# Shaping a minibinder for an MqsA family antitoxin

The starting design is a 92-residue minibinder that lays two strands, nearby loops and a helix against its target, a bacterial type II toxin-antitoxin system MqsA family antitoxin, or possibly one domain of it.

Target: MTGELENDRCYFCNGKLESKPATIPIVKNDTVVVIKNVPAQVCTQCGEAIMNSSIARNVDILLKQAYRLNSQVSVIGYAEALAHAV

Starting design: QRLLKKGLILTMRRFRDKDGNTVLEFTITSKKGEVVVIARFNEDTNILEIEHSKDGKIYKHPAAVIEQDIPNITESIISKAEKVALRVLGLN

Predicted complex (target, then binder):
Amino acid sequence: MTGELENDRCYFCNGKLESKPATIPIVKNDTVVVIKNVPAQVCTQCGEAIMNSSIARNVDILLKQAYRLNSQVSVIGYAEALAHAV
Amino acid sequence: QRLLKKGLILTMRRFRDKDGNTVLEFTITSKKGEVVVIARFNEDTNILEIEHSKDGKIYKHPAAVIEQDIPNITESIISKAEKVALRVLGLN
């Protein structure tokens, strides 16, 4: 048992999850980073984009890299950026 | 308020993790002192991670990104953690 109990239901509202790419905009300290085409499950009821821990860790890596570039606005593709980060 | 009527206590702490991120951690405990839910919100990445304990084992929920333009982000996170705690305990 790996301790994984998640299924196709949103933990916040119990709505149905739909697997599709998500666009994730992050605003911090006058910096905007938009990560496109993130693998996610999007709740059809509340709209939350849900990621497994591996995807979430990759998003964290990409955001940290984007912040190091000191650009005011960054728009990056998840798969493209991740391939260059590894 | 709702958690107190159900015998649950919510606490919060703020700390820096080993990567230098600022993390808001919300913990919901039972009257017996058992941890029911831990929600960790990374203020630098806007990623929310929630885990819960059931029968002595730790279960991790898929992570979510919390959009920054939501008014009162702290209340939103607390509400999400409360909903998970009530579901785990079978109270809603």

Binder strand 6 forms a backbone hydrogen bond with target Met51. Strand 5 and the helix gather around target Tyr11 and Phe12, while binder Thr45 and Ile47 lean on a target helix near Asp60.

All structures, and all verdicts on whether binding gains, loses or holds, come from computation rather than measurement. Each round makes substitutions in the reference, the best binder so far, and is compared with it.

## Round 1: I47L, H61L, A63T

Binder Ile47 rests on target Val59 and Asp60, His61 lies against Tyr11, and Ala63 makes the backbone bond to Met51. What comes of changing all three?

Prediction: Affinity rises, and this variant becomes the reference. In a shifted pose, Leu61 reaches target Leu5 as well as Tyr11, and Thr63 keeps the bond while packing on Met51 and Ala56. Leu47 only grazes the target helix. Added nonpolar contact may help, though no substitution can be credited individually.

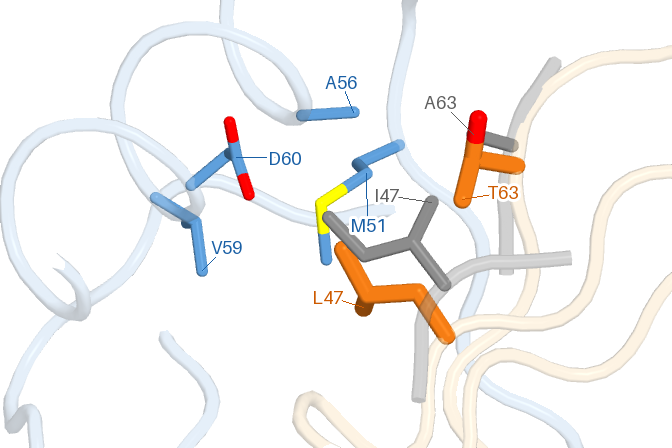
A63T and I47L near target Met51, Ala56, Val59 and Asp60, with old side chains gray, new ones orange and target residues blue. The close-ups each come from a single predicted structure, whose polar contacts are dashed; a bond that most other predictions lack is treated as absent in the text.

## Round 2: L61K, T63V, Q68E

Binder Leu61 covers target Leu5 and Tyr11, Thr63 sits against Met51 and Ala56, and Gln68 brushes Val27. How do two new charges and a valine fare?

Prediction: The set is predicted to impair binding and is dropped. No reliable pose emerges, although lysine plausibly suits the nonpolar surroundings of position 61 poorly.

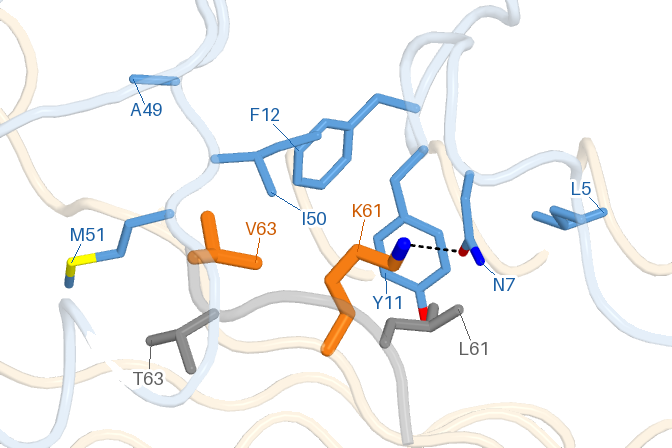
T63V and L61K with target Leu5, Tyr11, Phe12, Ile50 and Met51.

## Round 3: I50V, K60M, Q68Y

Binder Ile50 packs against target Phe12, Lys60 has no lasting partner, and Gln68 just reaches Val27. What happens when the first shrinks and the others become more hydrophobic?

Prediction: Affinity falls, so the reference stands. The model cannot place this binder with confidence, leaving the cause open.

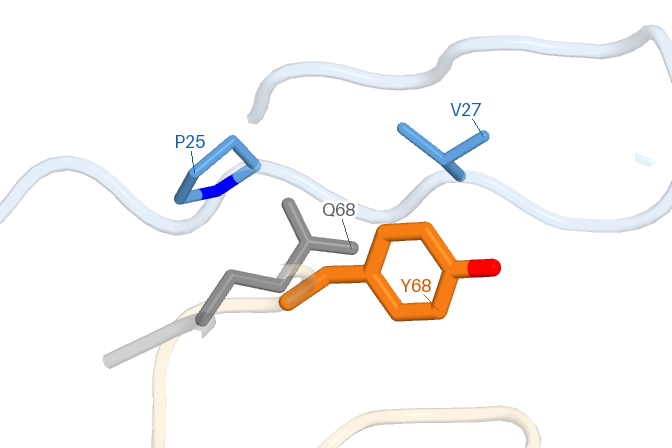
Q68Y, overlaid on the earlier pose, beside target Pro25 and Val27.

## Round 4: P62L

Binder Pro62, in strand 6, touches target Tyr11 and Ile50, and its backbone hydrogen-bonds to Tyr11. What does leucine do here?

Prediction: Leucine is predicted to impair binding, with no dependable pose, and proline stays. Its compact, rigid ring may help set the strand against this patch.

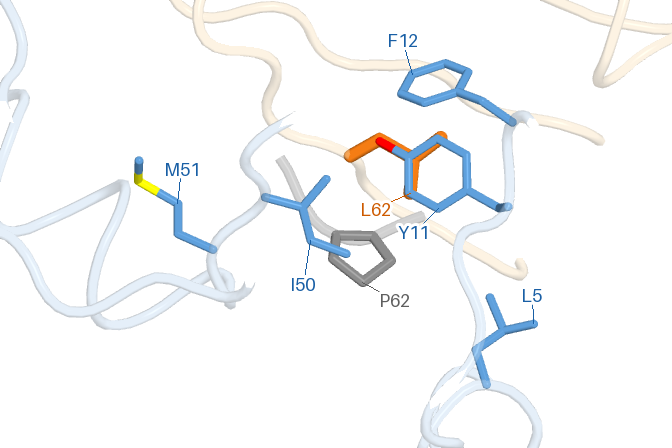
P62L, overlaid on the earlier pose, among target Tyr11, Phe12, Ile50 and Met51.

## Round 5: D44Y, L47Q, K80R

Binder Asp44 has a salt bridge to target Lys28 and a backbone bond to Tyr67. Leu47 skims Ala56 and Val59, while Lys80 lies on Phe12 and pairs with Glu48. Which way does this trio move binding?

Prediction: Affinity falls, and none is kept. Arg80 preserves the lysine's contacts and Gln47 bonds to the backbone of target Ala56. Tyr44 packs on Lys64 and Tyr67 but gives up the salt bridge. Binder Asp19 also loses its bridge to target Lys64, so the cost may be spread out.

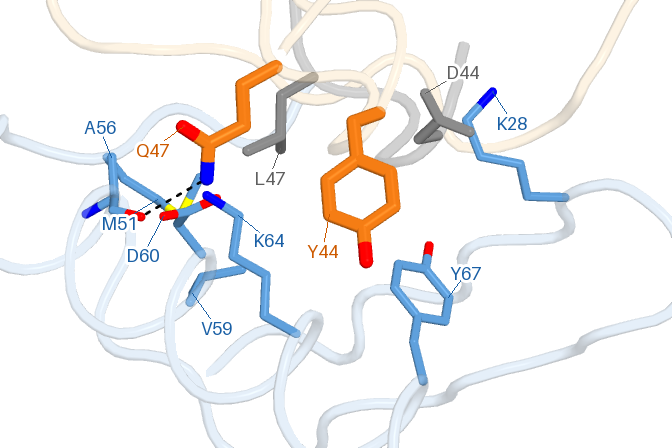
D44Y and L47Q near target Lys28, Ala56, Lys64 and Tyr67.

## Round 6: K80F

From the binder helix, Lys80 meets both target Phe12 and Glu48. How does an aromatic ring compare?

Prediction: Affinity falls sharply, no convincing pose is found, and lysine remains. Lysine offers a hydrocarbon stem to the ring and a positive tip to the acid. Phenylalanine cannot form that salt bridge, which probably matters.

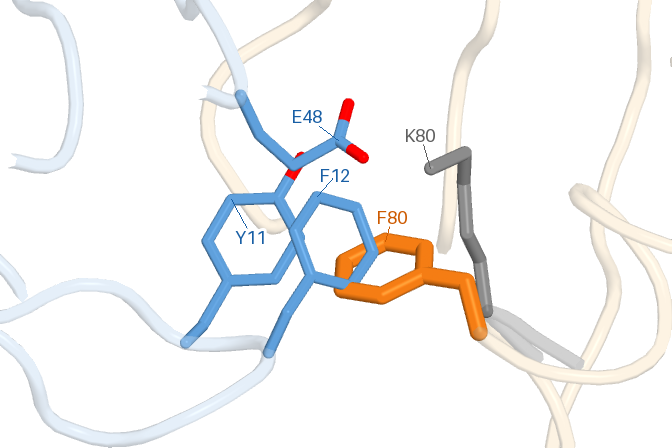
K80F, overlaid on the earlier pose, with target Tyr11, Phe12 and Glu48.

## Round 7: T45V

Binder Thr45, in a loop, touches Leu63 on the target helix. What follows from exchanging its hydroxyl for a methyl?

Prediction: Affinity rises greatly, making this the new reference. Val45 packs against target Asp60, Leu63 and Lys64. Binder Asn21 gains a hydrogen bond to Lys64, and Glu43 and Asn46 gain bonds to Lys28, although the salt bridges from Asp19 and Asp44 disappear. A fully nonpolar group of similar size probably nestles better against the leucine and the neighboring side-chain stems.

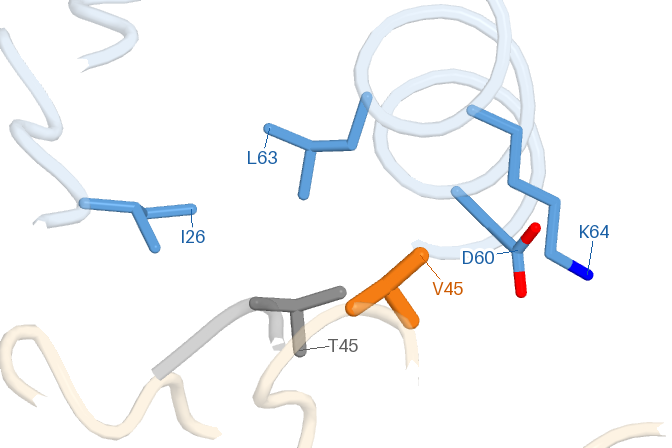
T45V with target Ile26, Asp60, Leu63 and Lys64.

## Round 8: E43W, P62E, K83R

Binder Glu43 bonds through its backbone to target Lys28, Pro62 meets Tyr11 and Ile50, and Lys83 leans on Phe12. How does the interface respond?

Prediction: These substitutions are predicted to impair binding severely and are discarded. With no trustworthy pose, blame is uncertain, but a charge beside target Ile50 is one suspect.

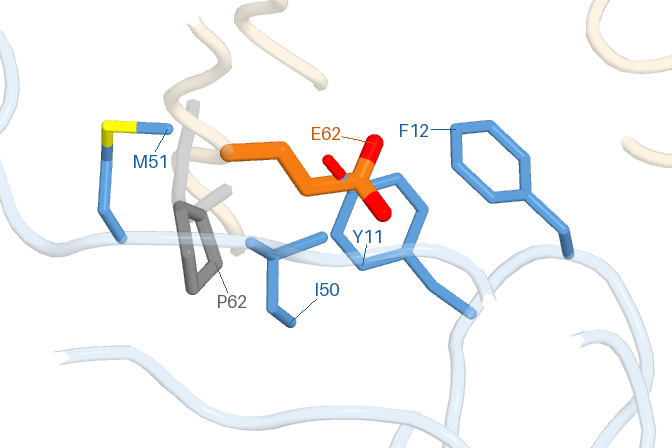
P62E, overlaid on the earlier pose, near target Tyr11, Phe12, Ile50 and Met51.

## Round 9: L47I, T63S, E67D

Binder Leu47 now contacts target Asp60, and Thr63 bonds to Met51 and touches Ala56. Glu67 rests on Pro25 and pairs backbones with Val27. What do three close chemical relatives do?

Prediction: Affinity falls steeply, and the reference holds. Shorter side chains at 63 and 67 could weaken packing or strand pairing, but the pose is too uncertain to tell.

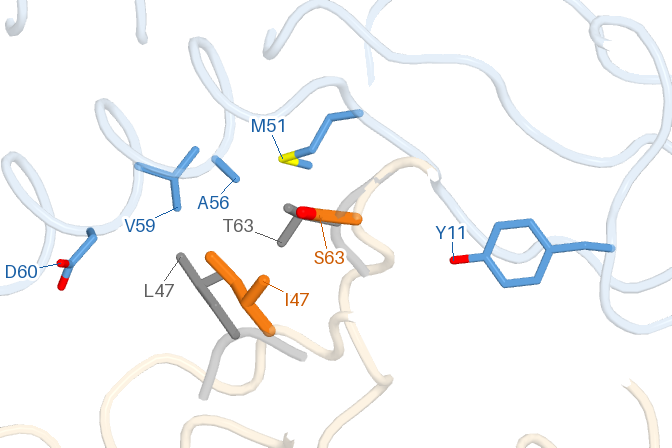
T63S and L47I near target Met51, Ala56, Val59 and Asp60.

## Round 10: L47V, L61M, P62A

Binder Leu47 lies on target Asp60, Leu61 on Leu5 and Tyr11, and Pro62 on Tyr11 and Ile50. What if their shapes change but all stay nonpolar?

Prediction: A large fall in affinity rules the set out. The pose moves, with Ala62 taking over the Met51 backbone bond from Thr63 and Met61 touching target Tyr11, Phe12 and Ile50. Val47 hardly reaches the target helix, so the smaller side chains may leave the interface underfilled.

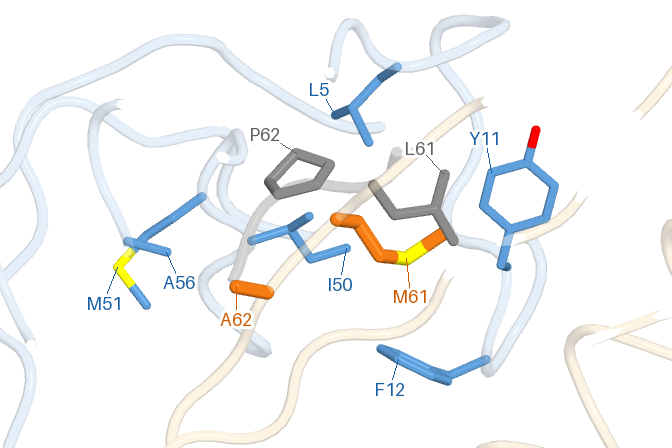
P62A and L61M, with the old binder overlaid on the new pose, near target Tyr11, Phe12, Ile50 and Met51.

## Round 11: V37L, P62Y, V88I

Binder Val37 has no steady partner, Pro62 adjoins target Tyr11 and Ile50, and Val88 touches Leu5. What is the effect of enlarging each?

Prediction: Affinity drops far, and nothing carries forward. Tyr62 packs on target Phe12, Glu48 and Ile50 and hydrogen-bonds to Glu48. Leu37 still lacks a partner, and Ile88 only skims Tyr11. Binder Asn46 leaves target Ile26 and binder Ile50 leaves Phe12, suggesting disrupted packing.

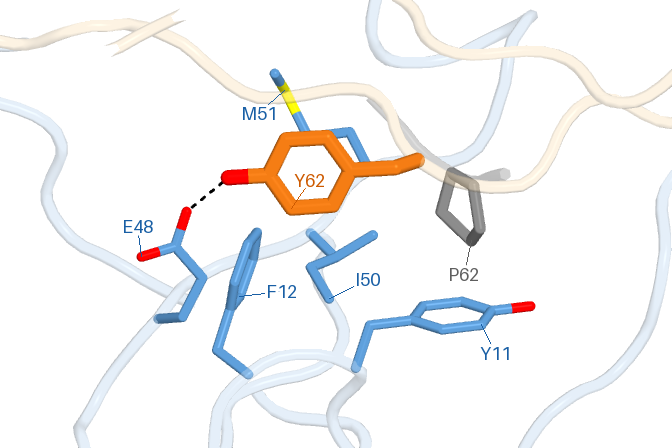
P62Y with target Tyr11, Phe12, Glu48, Ile50 and Met51.

## Round 12: P62Y

Binder Pro62 still holds its backbone bond to target Tyr11 and its contact with Ile50. How does tyrosine fare alone?

Prediction: It is predicted to impair binding heavily, so the reference is unchanged. Tyr62 again turns to target Glu48, and the shifted binder loses contacts with Ile26, Asp60 and Phe12. In this setting the ring seems to displace more than it adds.

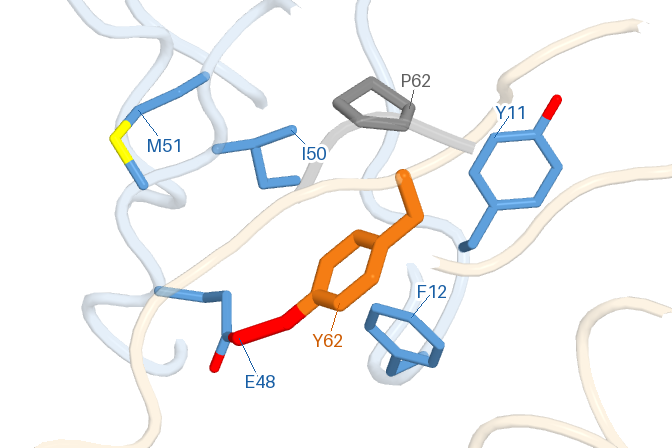
P62Y among target Tyr11, Phe12, Glu48, Ile50 and Met51.

## Round 13: H52F, P62Y, E67F

Binder His52 touches target Leu5, Pro62 touches Tyr11 and Ile50, and Glu67 lines Pro25 and Val27. What do three aromatic replacements bring?

Prediction: Affinity falls, and the variant is set aside. In an altered pose, Tyr62 bonds backbone to backbone with target Met51 and packs along Met51, Asn52, Ser53 and Ala56. Phe52 meets Tyr11, while Phe67 touches Val27 without the former backbone bond. That loss, with broken bonds to target Lys28 and Lys64, may outweigh the new packing.

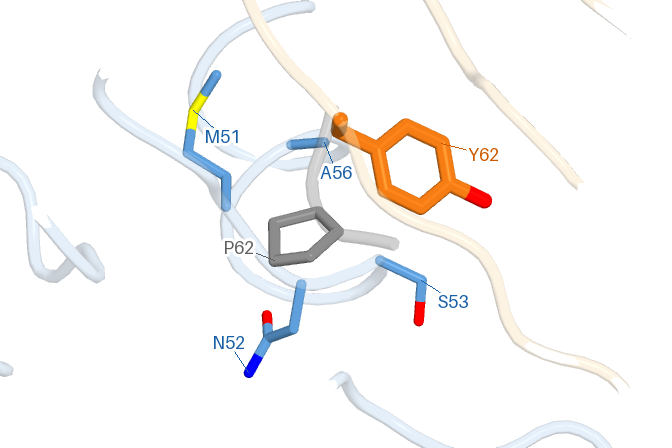
P62Y, with the old binder overlaid on the new pose, beside target Met51, Asn52, Ser53 and Ala56.

## Round 14: P62Y, I77V, R87F

Binder Pro62 sits at target Tyr11 and Ile50, and Ile77 has no regular contact. Arg87 packs on Leu5, Tyr11 and Asn14, hydrogen-bonding to Asn14 and the backbones of Cys10 and Tyr11. Where does this combination lead?

Prediction: The three are predicted to improve binding and enter the reference. The pose shifts, and Tyr62 lies as in round 13, taking the Met51 bond from Thr63. Phe87 covers target Arg9, Cys10 and Tyr11, Leu47 gains Val59 and Leu63, and Val77 makes no steady contact. Phe87 may support the rearranged interface, but its effect cannot be separated from that of Val77.

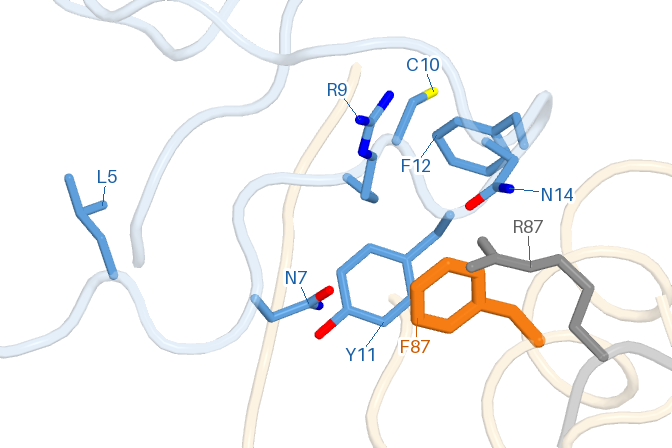
R87F near target Arg9, Cys10, Tyr11 and Asn14.

## Round 15: D19E

Binder Asp19, in a loop, currently has no stable partner. What does one more carbon of reach do?

Prediction: Affinity is essentially unchanged, and the substitution is not adopted. Glu19 forms a salt bridge with target Arg57 but also approaches the negative Asp60, so attraction and repulsion may cancel.

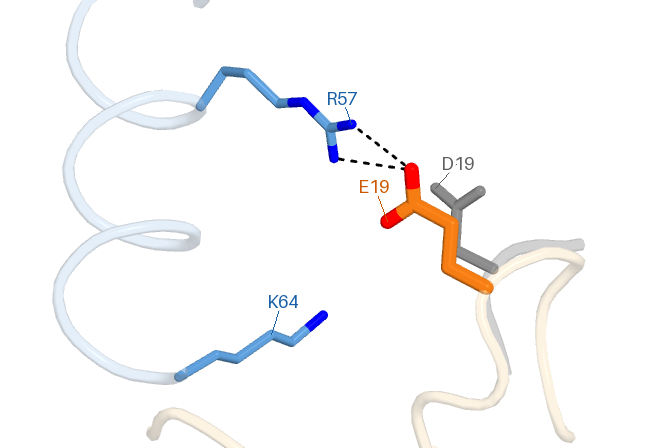
D19E with target Arg57 and Lys64.

## Round 16: D19E, Y59F, Q68N

Binder Asp19 and Tyr59 lack steady contacts, while Gln68 rests on target Val27. How do these substitutions work together?

Prediction: Affinity rises, and all three are kept. Glu19 has the same neighbors as in round 15, Phe59 packs on target Gly3, and Asn68 stays on Val27. Since D19E alone is neutral, the gain probably involves one or both of the others.

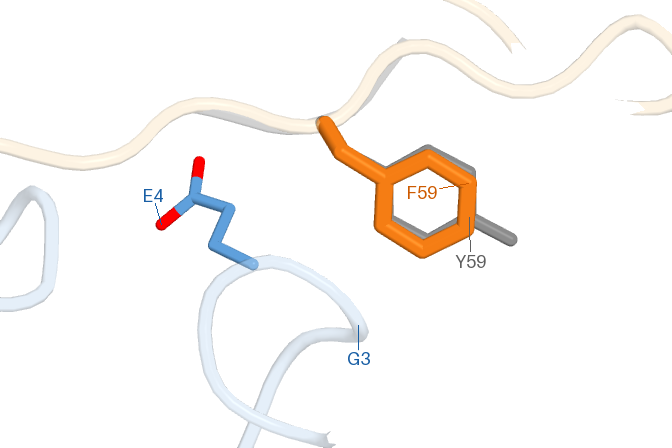
Y59F beside target Gly3 and Glu4.

## The resulting design

The round 16 variant is the best overall, with a confidently modelled interface and predicted binding far better than the start. It carries D19E, T45V, I47L, Y59F, H61L, P62Y, A63T, Q68N, I77V and R87F.

Final design: QRLLKKGLILTMRRFRDKEGNTVLEFTITSKKGEVVVIARFNEDVNLLEIEHSKDGKIFKLYTAVIENDIPNITESVISKAEKVALFVLGLN

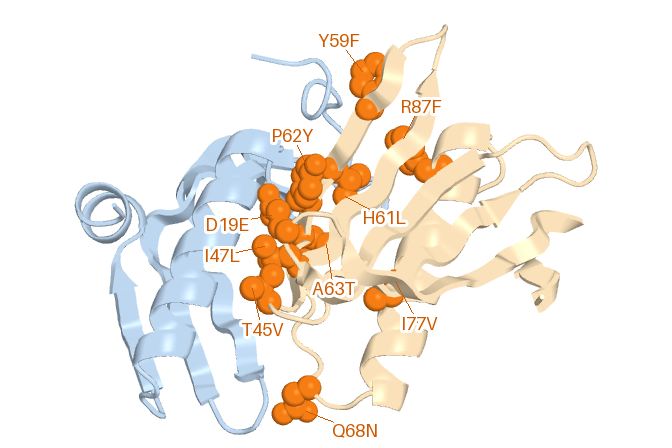
The whole final complex, with the target pale blue, the binder pale orange and side chains that differ from the start as orange spheres.

## What this target wants

The predictions favor nonpolar side chains against the target helix from Val59 to Lys64. Binder Val45 has the clearest individual support, with Leu47 packing nearby. They also favor covering target Tyr11 and Phe12 with binder Ile50, His52, Leu61, Val84 and Phe87, while a long, positive residue at binder position 80 serves both Phe12 and Glu48.

Binder strand 6 keeps a backbone bond to target Met51 in every reference, first from position 63 and later from 62. Position 62 depends on context: proline is favored over leucine or tyrosine alone, and tyrosine gains only alongside I77V and R87F. In that arrangement, binder Thr63 hydrogen-bonds to target Glu48, and Asn21, Asn42, Glu43 and Asn46 bond to Lys64, Asp60, Lys28 and Val27, respectively.

The predictions argue against phenylalanine at 80, an isolated bulky replacement at 62 and, less certainly, new charges at 61 or 62. They also suggest expecting little from a salt bridge that brings a like charge close.